Researcher: The target is mitochondrial glutaredoxin-2, with this sequence: MGRAEAEIFVKEQIDSNFIVVFSKTYCPYCTMAKKALDDVNATYTVLELENRDDCQDIQDVLMDMTGARTVPRVFINRKFIGGGTDLKMLQENGELKELVKS

The starting minibinder has this sequence: SLLEVMEDWMRKNGVSEESIRKAAQNMAEKAKGESPAAAAHIRVKLFMQFLFNNGLSEAEVEEADDVIDRAQ

Co-folded model of the target and the binder:
Amino acid sequence: MGRAEAEIFVKEQIDSNFIVVFSKTYCPYCTMAKKALDDVNATYTVLELENRDDCQDIQDVLMDMTGARTVPRVFINRKFIGGGTDLKMLQENGELKELVKS
Amino acid sequence: SLLEVMEDWMRKNGVSEESIRKAAQNMAEKAKGESPAAAAHIRVKLFMQFLFNNGLSEAEVEEADDVIDRAQ
């Protein structure tokens, strides 16, 4: 719909879900982030953006919130954690396991 | 065309002409017989996977995605 609605929607997803991954199905970095979360046995919510009418507005909100409009944008416990390479690194060094503990 | 935009981006980002040709051939093969919308999605997916496999950074892949989105 519009940018203001997208901002509300994004914030609601982050607030309502312990782990949320803003994603596109075709993106290998999104696959990378999901694999990292799977490897630590996390339960996470995925929002696939590419077929949404508000995709660009959502990515613009994510740019303002995180400094990039890239996918994935991964939030855990309402905090921005990173993109795909960030999650891979956190999983490899053992930090992701601690971040996903409630 | 979308393919021309992809090829131009790859060329500007140091991908060899031989690799570009192979990527275009693979995209054409996998999109064969699909609806225009499905074919476009398949091409974007294969393009992004190709960039990933050729060591482009997450930021470079997003730049490519943005360029492709504007071309569609």

Modeller: Every structure and outcome here is a computed prediction, not a laboratory measurement.

Researcher: In the first step, is the variant with Ala37→Lys and Asp69→Glu predicted to be the better binder?

Modeller: Yes, predicted better, and it becomes the parent sequence. Binder position 37, in helix 3, has no steady contact with the target as either residue. In helix 4, Glu69 keeps the aspartate's salt bridge to target Lys24 and its hydrogen bond to target Gln56. The longer side chain may reach them more comfortably, but the unchanged contacts don't explain the gain or show which substitution supplies it.

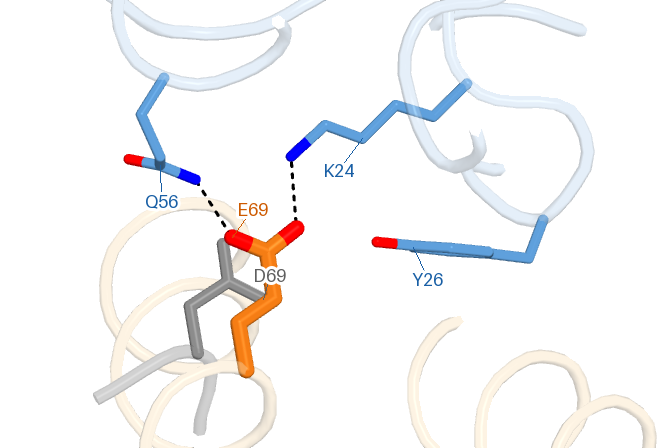
Asp69→Glu is shown with the old side chain in gray, the new one in orange, and target Lys24, Tyr26 and Gln56 in blue. Throughout, dashed lines are the polar contacts of just the one model drawn; a bond that most other predictions lack is treated as absent in the text.

Researcher: Lys45→Ile with Glu58→His: keep or toss, binding-wise?

Modeller: Toss; predicted binding worsens sharply, and the variant has no reliable placement on the target. In the parent sequence, Lys45 of helix 3 rests against target Tyr26. Glu58 of helix 4 lies against target Tyr29 and hydrogen bonds to the target's Gly84 and Thr85 backbone and Thr85 side chain. Those two residues begin a helix, where exposed backbone NH groups probably suit a carboxylate better than a histidine.

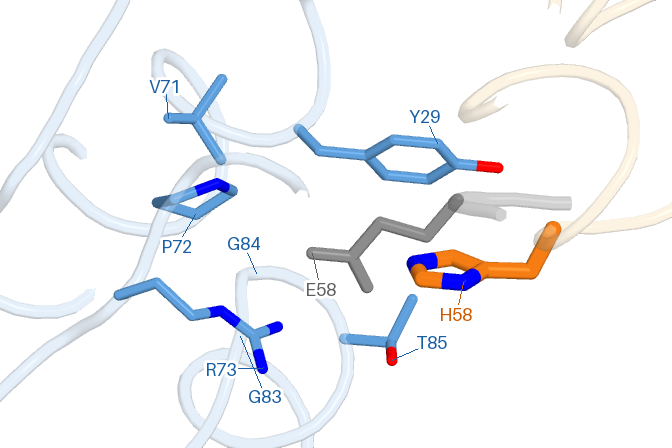
Glu58→His is shown beside target Tyr29, Gly84 and Thr85.

Researcher: So if I introduce Val44→Tyr and Asp65→Ser, does binding go down?

Modeller: Yes, it is predicted to drop steeply, leaving the bound arrangement uncertain. Binder Val44 in helix 3 and Asp65 in helix 4 both touch target Tyr26. Asp65 also hydrogen bonds to it and forms a salt bridge with target Lys24. Serine has no charge to offer, and tyrosine may crowd the space valine fills, so either could be responsible.

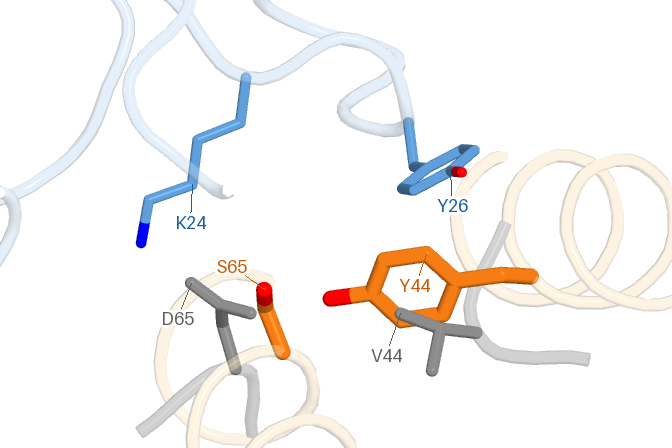
Asp65→Ser and Val44→Tyr appear with target Lys24 and Tyr26.

Researcher: What happens to binding when the binder carries Lys45→Ser and Phe52→Val?

Modeller: Predicted binding deteriorates greatly. Phe52, in binder helix 3, covers a hydrophobic patch of target Pro28, Tyr29 and Met32, whereas valine misses Met32. Ser45 only grazes target Tyr26, where the long lysine lies against it. Lost nonpolar contact is the likely cost, and new contacts elsewhere, including a hydrogen bond from binder His41 to target Thr25, don't make up for it.

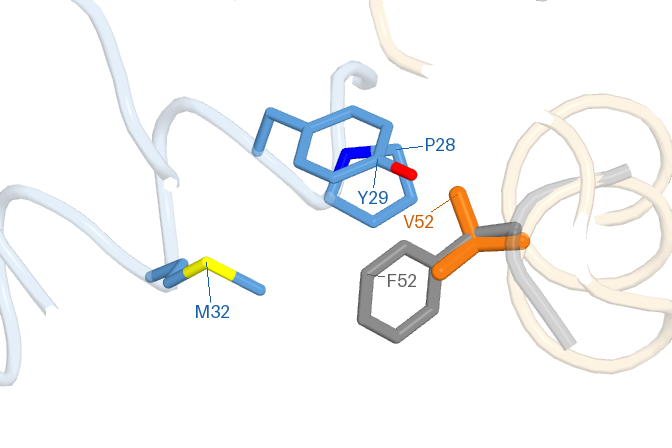
Phe52→Val is shown against target Pro28, Tyr29 and Met32.

Researcher: What's the binding outcome of Lys45→Tyr with Glu58→Gln?

Modeller: A large predicted reduction, with no dependable model of the complex. Glutamine has glutamate's shape and can still hydrogen bond, but it brings no negative charge to target Gly84 and Thr85. That may matter, as may replacing a flexible lysine with a rigid ring beside target Tyr26.

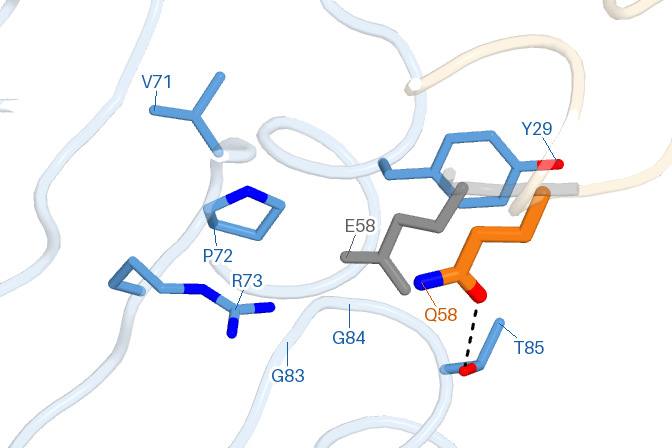
Glu58→Gln appears near target Tyr29, Gly84 and Thr85.

Researcher: Is the variant with Glu58→Ile and Asp65→Ile predicted to be the better binder here?

Modeller: No, predicted far worse, and it finds no convincing position on the target. Isoleucine's side chain can neither hydrogen bond to target Gly84 and Thr85 nor pair with target Lys24, so the binder presumably loses two polar anchors at once.

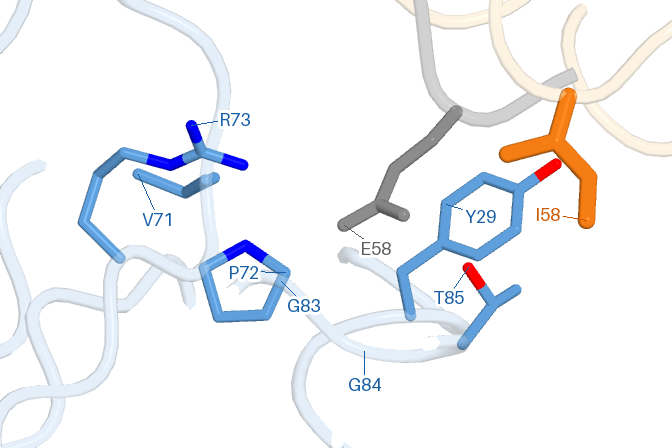
Glu58→Ile is drawn with target Tyr29, Gly84 and Thr85.

Researcher: Leu56→Phe with Val61→Leu: keep or toss?

Modeller: Keep; predicted binding improves greatly, and both join the parent sequence. Binder residue 56, in the loop before helix 4, makes the same backbone hydrogen bond to target Tyr29 either way. In helix 4, Val61 touches only target Tyr29, while leucine also reaches Pro28. Fuller coverage of that hydrophobic patch is a plausible reason, although Phe56 may contribute too.

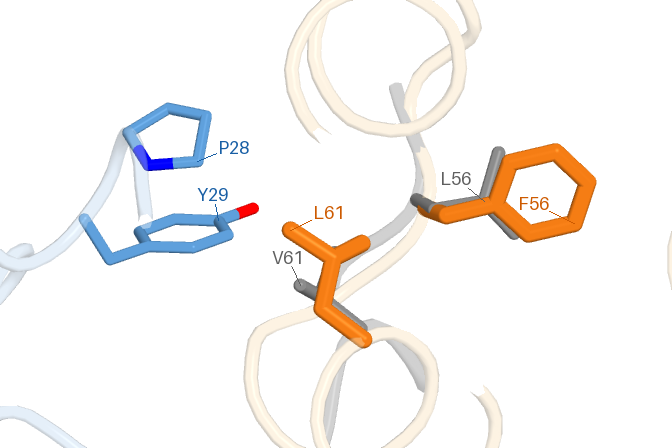
Val61→Leu and Leu56→Phe are shown with target Pro28 and Tyr29.

Researcher: If I introduce Val44→Ile and Glu62→Gly, does binding go down?

Modeller: No, it is predicted to go up a lot, making this the parent sequence. Ile44 stays against target Tyr26 with a little more bulk. Glu62, in binder helix 4, has a salt bridge to target Arg69, a hydrogen bond to Gln59 and packing against Arg69 and Thr70; glycine merely brushes Thr70. Meanwhile, binder Glu58 gains a backbone hydrogen bond to target Tyr29, and binder Asp65 settles against target Lys24. Perhaps the helix seats better, but the two substitutions can't be credited separately.

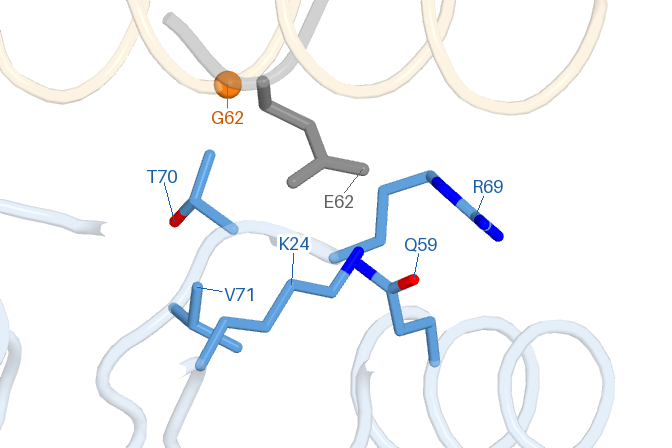
Glu62→Gly appears with target Gln59, Arg69 and Thr70.

Researcher: What happens to binding with Glu58→Lys and Leu61→His?

Modeller: It is expected to deteriorate severely, and no trustworthy bound structure emerges. Lysine reverses the charge facing target Gly84 and Thr85, while histidine puts a polar ring where leucine covers target Pro28 and Tyr29. Both look like chemical mismatches.

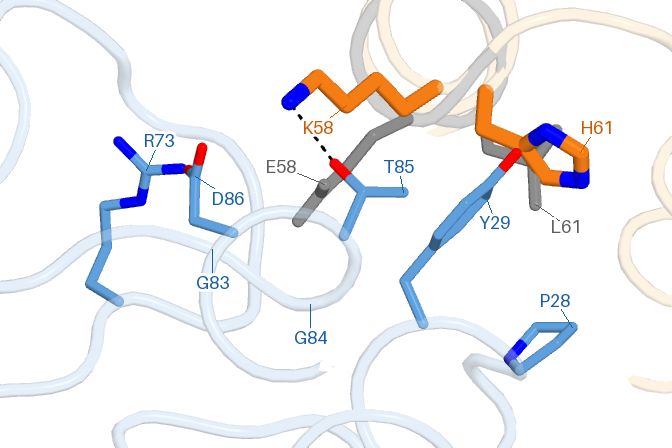
Glu58→Lys and Leu61→His are shown near target Pro28, Tyr29, Gly84 and Thr85.

Researcher: What's the binding outcome of Ile44→Leu with Ser57→Asp?

Modeller: No meaningful predicted shift, so the parent sequence stays. Leucine meets target Tyr26 as isoleucine does, and binder loop residue 57 hardly reaches target Tyr29 in either form. The contacts that binder Glu58 and Asp65 recently gained disappear at no clear cost, which suggests they don't by themselves explain that earlier improvement.

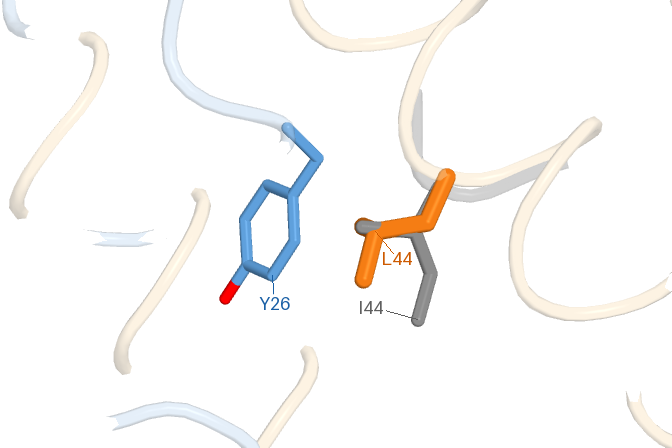
Ile44→Leu is shown beside target Tyr26.

Researcher: Is the variant with Glu58→His and Asp65→Trp predicted to bind better?

Modeller: No, predicted much worse, with its placement unresolved. The carboxylates facing target Thr85 and Lys24 both go, and tryptophan is probably too bulky for the spot aspartate occupies against target Lys24 and Tyr26.

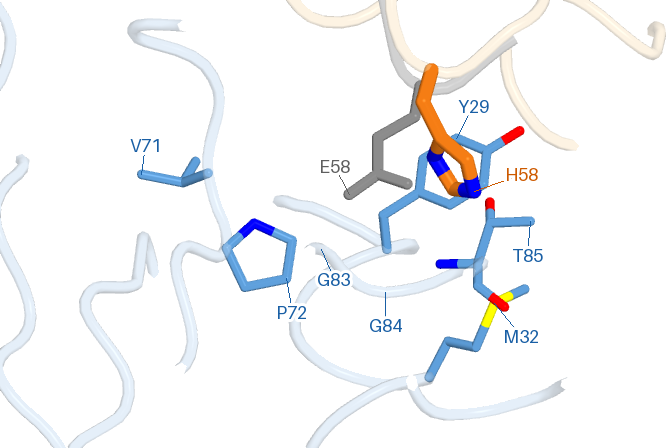
Glu58→His is laid onto the parent sequence's pose, near target Tyr29, Gly84 and Thr85.

Researcher: Glu58→Lys with Asp65→Ser: keep or toss, binding-wise?

Modeller: Toss; computed binding worsens greatly, and the complex is too uncertain to read contacts from. Serine is small, so crowding at binder position 65 is unlikely here. Losing the charge that pairs with target Lys24, while bringing a positive one toward target Gly84 and Thr85, is the likelier explanation.

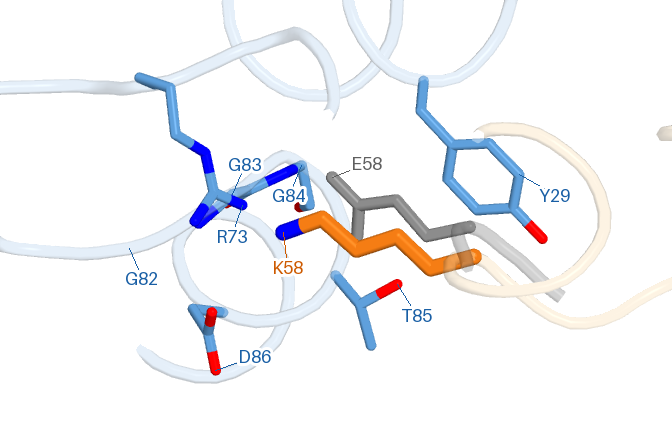
Glu58→Lys is overlaid on the parent sequence's pose, with target Tyr29, Gly84, Thr85 and Asp86.

Researcher: So if I introduce Asp65→Glu and Glu69→His, does binding go down?

Modeller: Yes, it drops in the prediction. Binder Glu65 retains all of aspartate's contacts with target Lys24 and Tyr26. In the parent sequence, Glu69 pairs with Lys24 and now hydrogen bonds to Tyr26, whereas histidine just leans on target Gln56. Losing those polar links may explain the drop, though the longer Glu65 could also be strained.

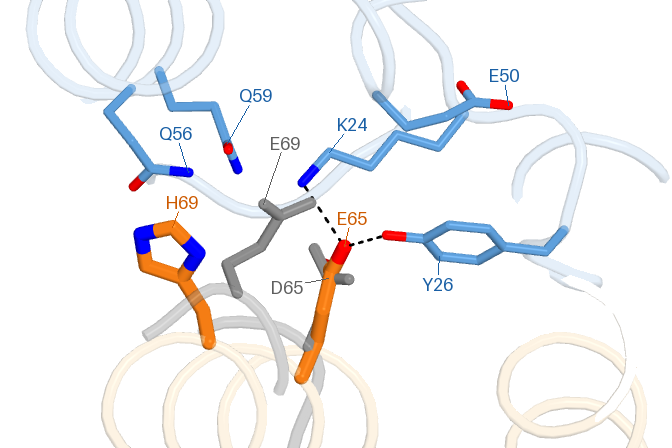
Asp65→Glu and Glu69→His appear with target Lys24, Tyr26 and Gln56.

Researcher: What happens to binding when the binder carries Phe52→Trp and Ser57→Met?

Modeller: Modelled binding deteriorates. Tryptophan covers target Pro28, Tyr29 and Met32 as phenylalanine does, and Met57 only skims Tyr29, so the local contacts don't explain it. Farther away, binder Glu69 loses its hydrogen bond to target Tyr26, possibly because the added bulk shifts the binder.

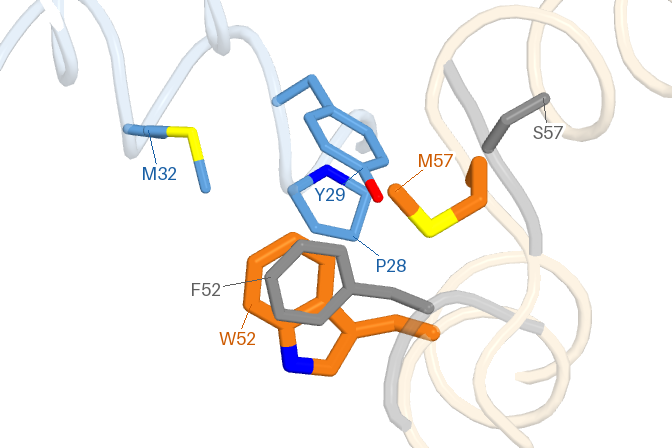
Phe52→Trp and Ser57→Met are drawn with target Pro28, Tyr29 and Met32.

Researcher: What's the binding outcome of Glu58→Met with Glu69→Gln?

Modeller: A predicted reduction. Met58 preserves the packing against target Tyr29 and Gly83 and the backbone hydrogen bond to Tyr29, but loses the hydrogen bonds to Gly84 and Thr85. Gln69 still hydrogen bonds to target Tyr26, without the salt bridge to Lys24. The binder can therefore dock without these two carboxylates, but similar shapes seem not to replace them fully.

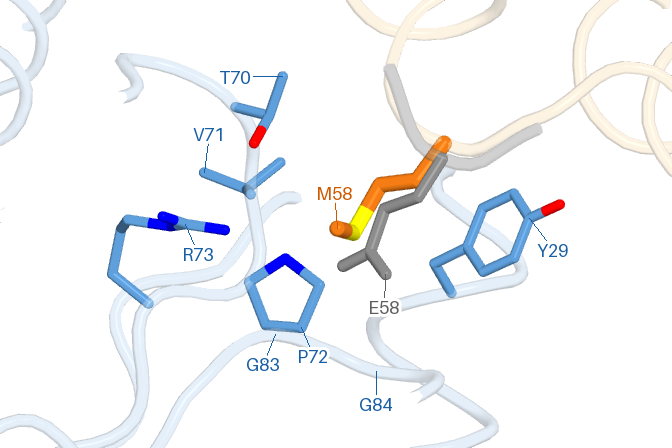
Glu58→Met is shown beside target Tyr29, Gly83 and Gly84.

Researcher: Is the variant with Ser57→Met and Asp66→Tyr predicted to be the better binder?

Modeller: No, predicted far worse, with no credible docked arrangement. Asp66, in binder helix 4, supplies the parent sequence's remaining salt bridge to target Arg69, which tyrosine cannot make. That loss is the main suspect, since Ser57 scarcely meets the target, but Met57 appears in another losing step and can't be cleared.

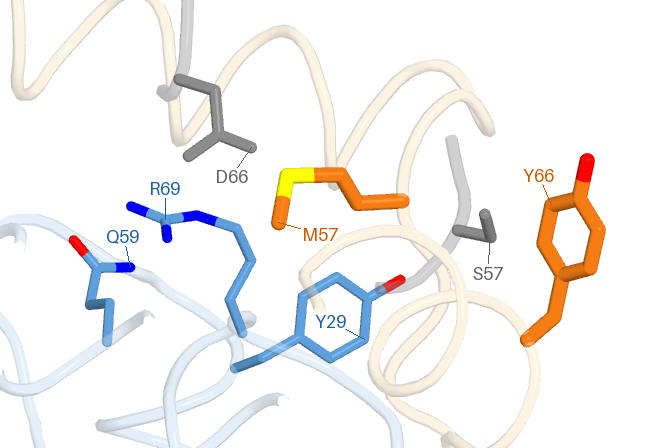
Asp66→Tyr and Ser57→Met are laid onto the parent sequence's pose, with target Tyr29, Gln59 and Arg69.

Researcher: Val67→Ala with Glu69→Asp: keep or toss?

Modeller: Either. Predicted binding is about the same, and the parent sequence stays. Binder position 67, in helix 4, makes no lasting target contact before or after. Asp69 keeps the salt bridge to target Lys24 and trades the Tyr26 hydrogen bond for bonding and packing with Gln56. In this background, charge seems to matter more than length.

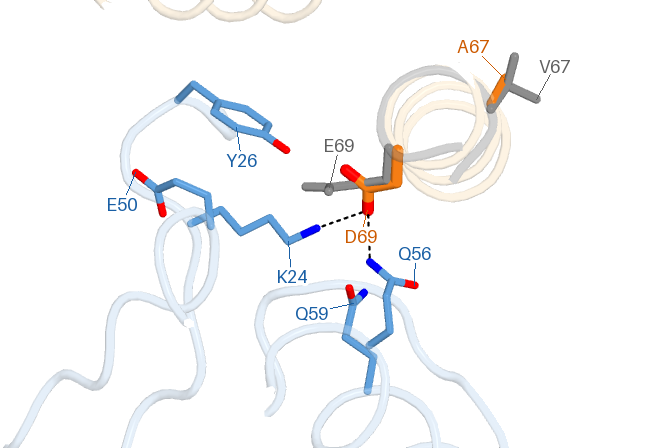
Glu69→Asp and Val67→Ala appear with target Lys24, Tyr26 and Gln56.

Researcher: If I introduce Ile44→Tyr and Glu69→Lys, does binding go down?

Modeller: Yes, predicted binding drops sharply. Tyr44 still touches target Tyr26, but Lys69 abandons target Lys24 and Tyr26 for a hydrogen bond to the backbone of target Glu50. Binder Asp65 also loses its packing against Lys24. Repulsion between the lysines is a reasonable inference, with tyrosine's bulk perhaps adding to it.

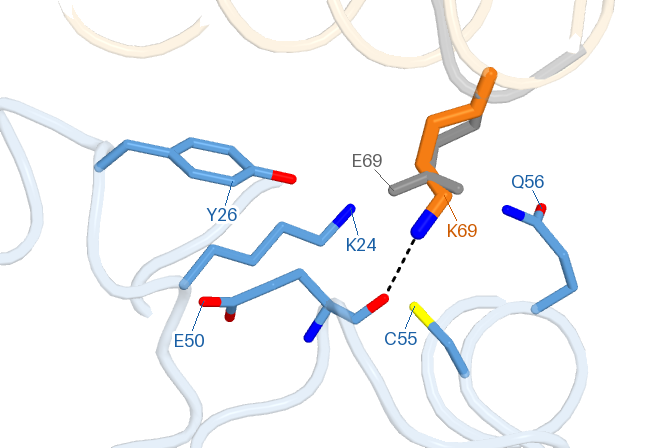
Glu69→Lys is shown with target Lys24, Tyr26 and Glu50.

Researcher: What happens to binding with Lys45→Met and Glu58→Leu?

Modeller: It is predicted to deteriorate greatly, and the binder's position becomes unclear. Methionine could in principle mimic lysine's packing against target Tyr26, but leucine cannot make glutamate's hydrogen bonds to target Gly84 and Thr85. That points toward position 58, although every step that replaces binder Lys45 also fares badly.

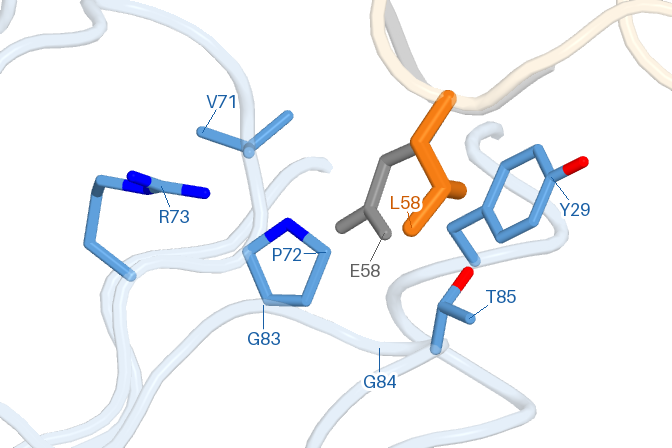
Glu58→Leu is overlaid on the parent sequence's pose, near target Tyr29, Gly84 and Thr85.

Researcher: Which design ranks best overall?

Modeller: The one carrying Ala37→Lys, Val44→Ile, Leu56→Phe, Val61→Leu, Glu62→Gly and Asp69→Glu. It is predicted to bind far better than the start, with a confidently modelled interface.

Its sequence is: SLLEVMEDWMRKNGVSEESIRKAAQNMAEKAKGESPKAAAHIRIKLFMQFLFNNGFSEAELGEADDVIERAQ

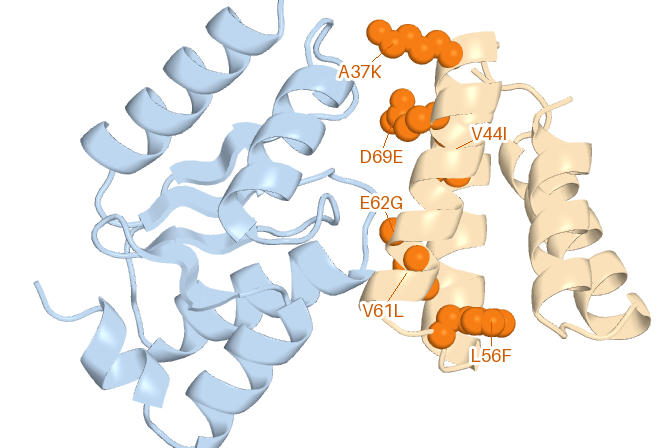
The whole final complex shows the target in pale blue, the binder in pale orange, and side chains that differ from the start as orange spheres.

Researcher: So what does this target want from a binder?

Modeller: The predictions favor snug packing around two target tyrosines, flanked by acidic side chains. Binder His41, Ile44, Lys45 and Met48 surround target Tyr26, with isoleucine or leucine suiting position 44. Binder Phe52 and Leu61 cover target Pro28 and Tyr29, with Phe52 extending to Met32, and binder Phe56 adds a backbone hydrogen bond to Tyr29.

For the binder's acids, they favor Glu58 at the target helix beginning with Gly84 and Thr85, Asp65 and either acid at 69 beside target Lys24, and Asp66 facing target Arg69. Not every salt bridge is needed, since the best design has glycine at 62.

They disfavor variants that neutralize or reverse those four acids, replace Lys45, shrink or enlarge Phe52, or put tyrosine at 44 or histidine at 61. Because the substitutions come in pairs, each preference at a single position remains an inference.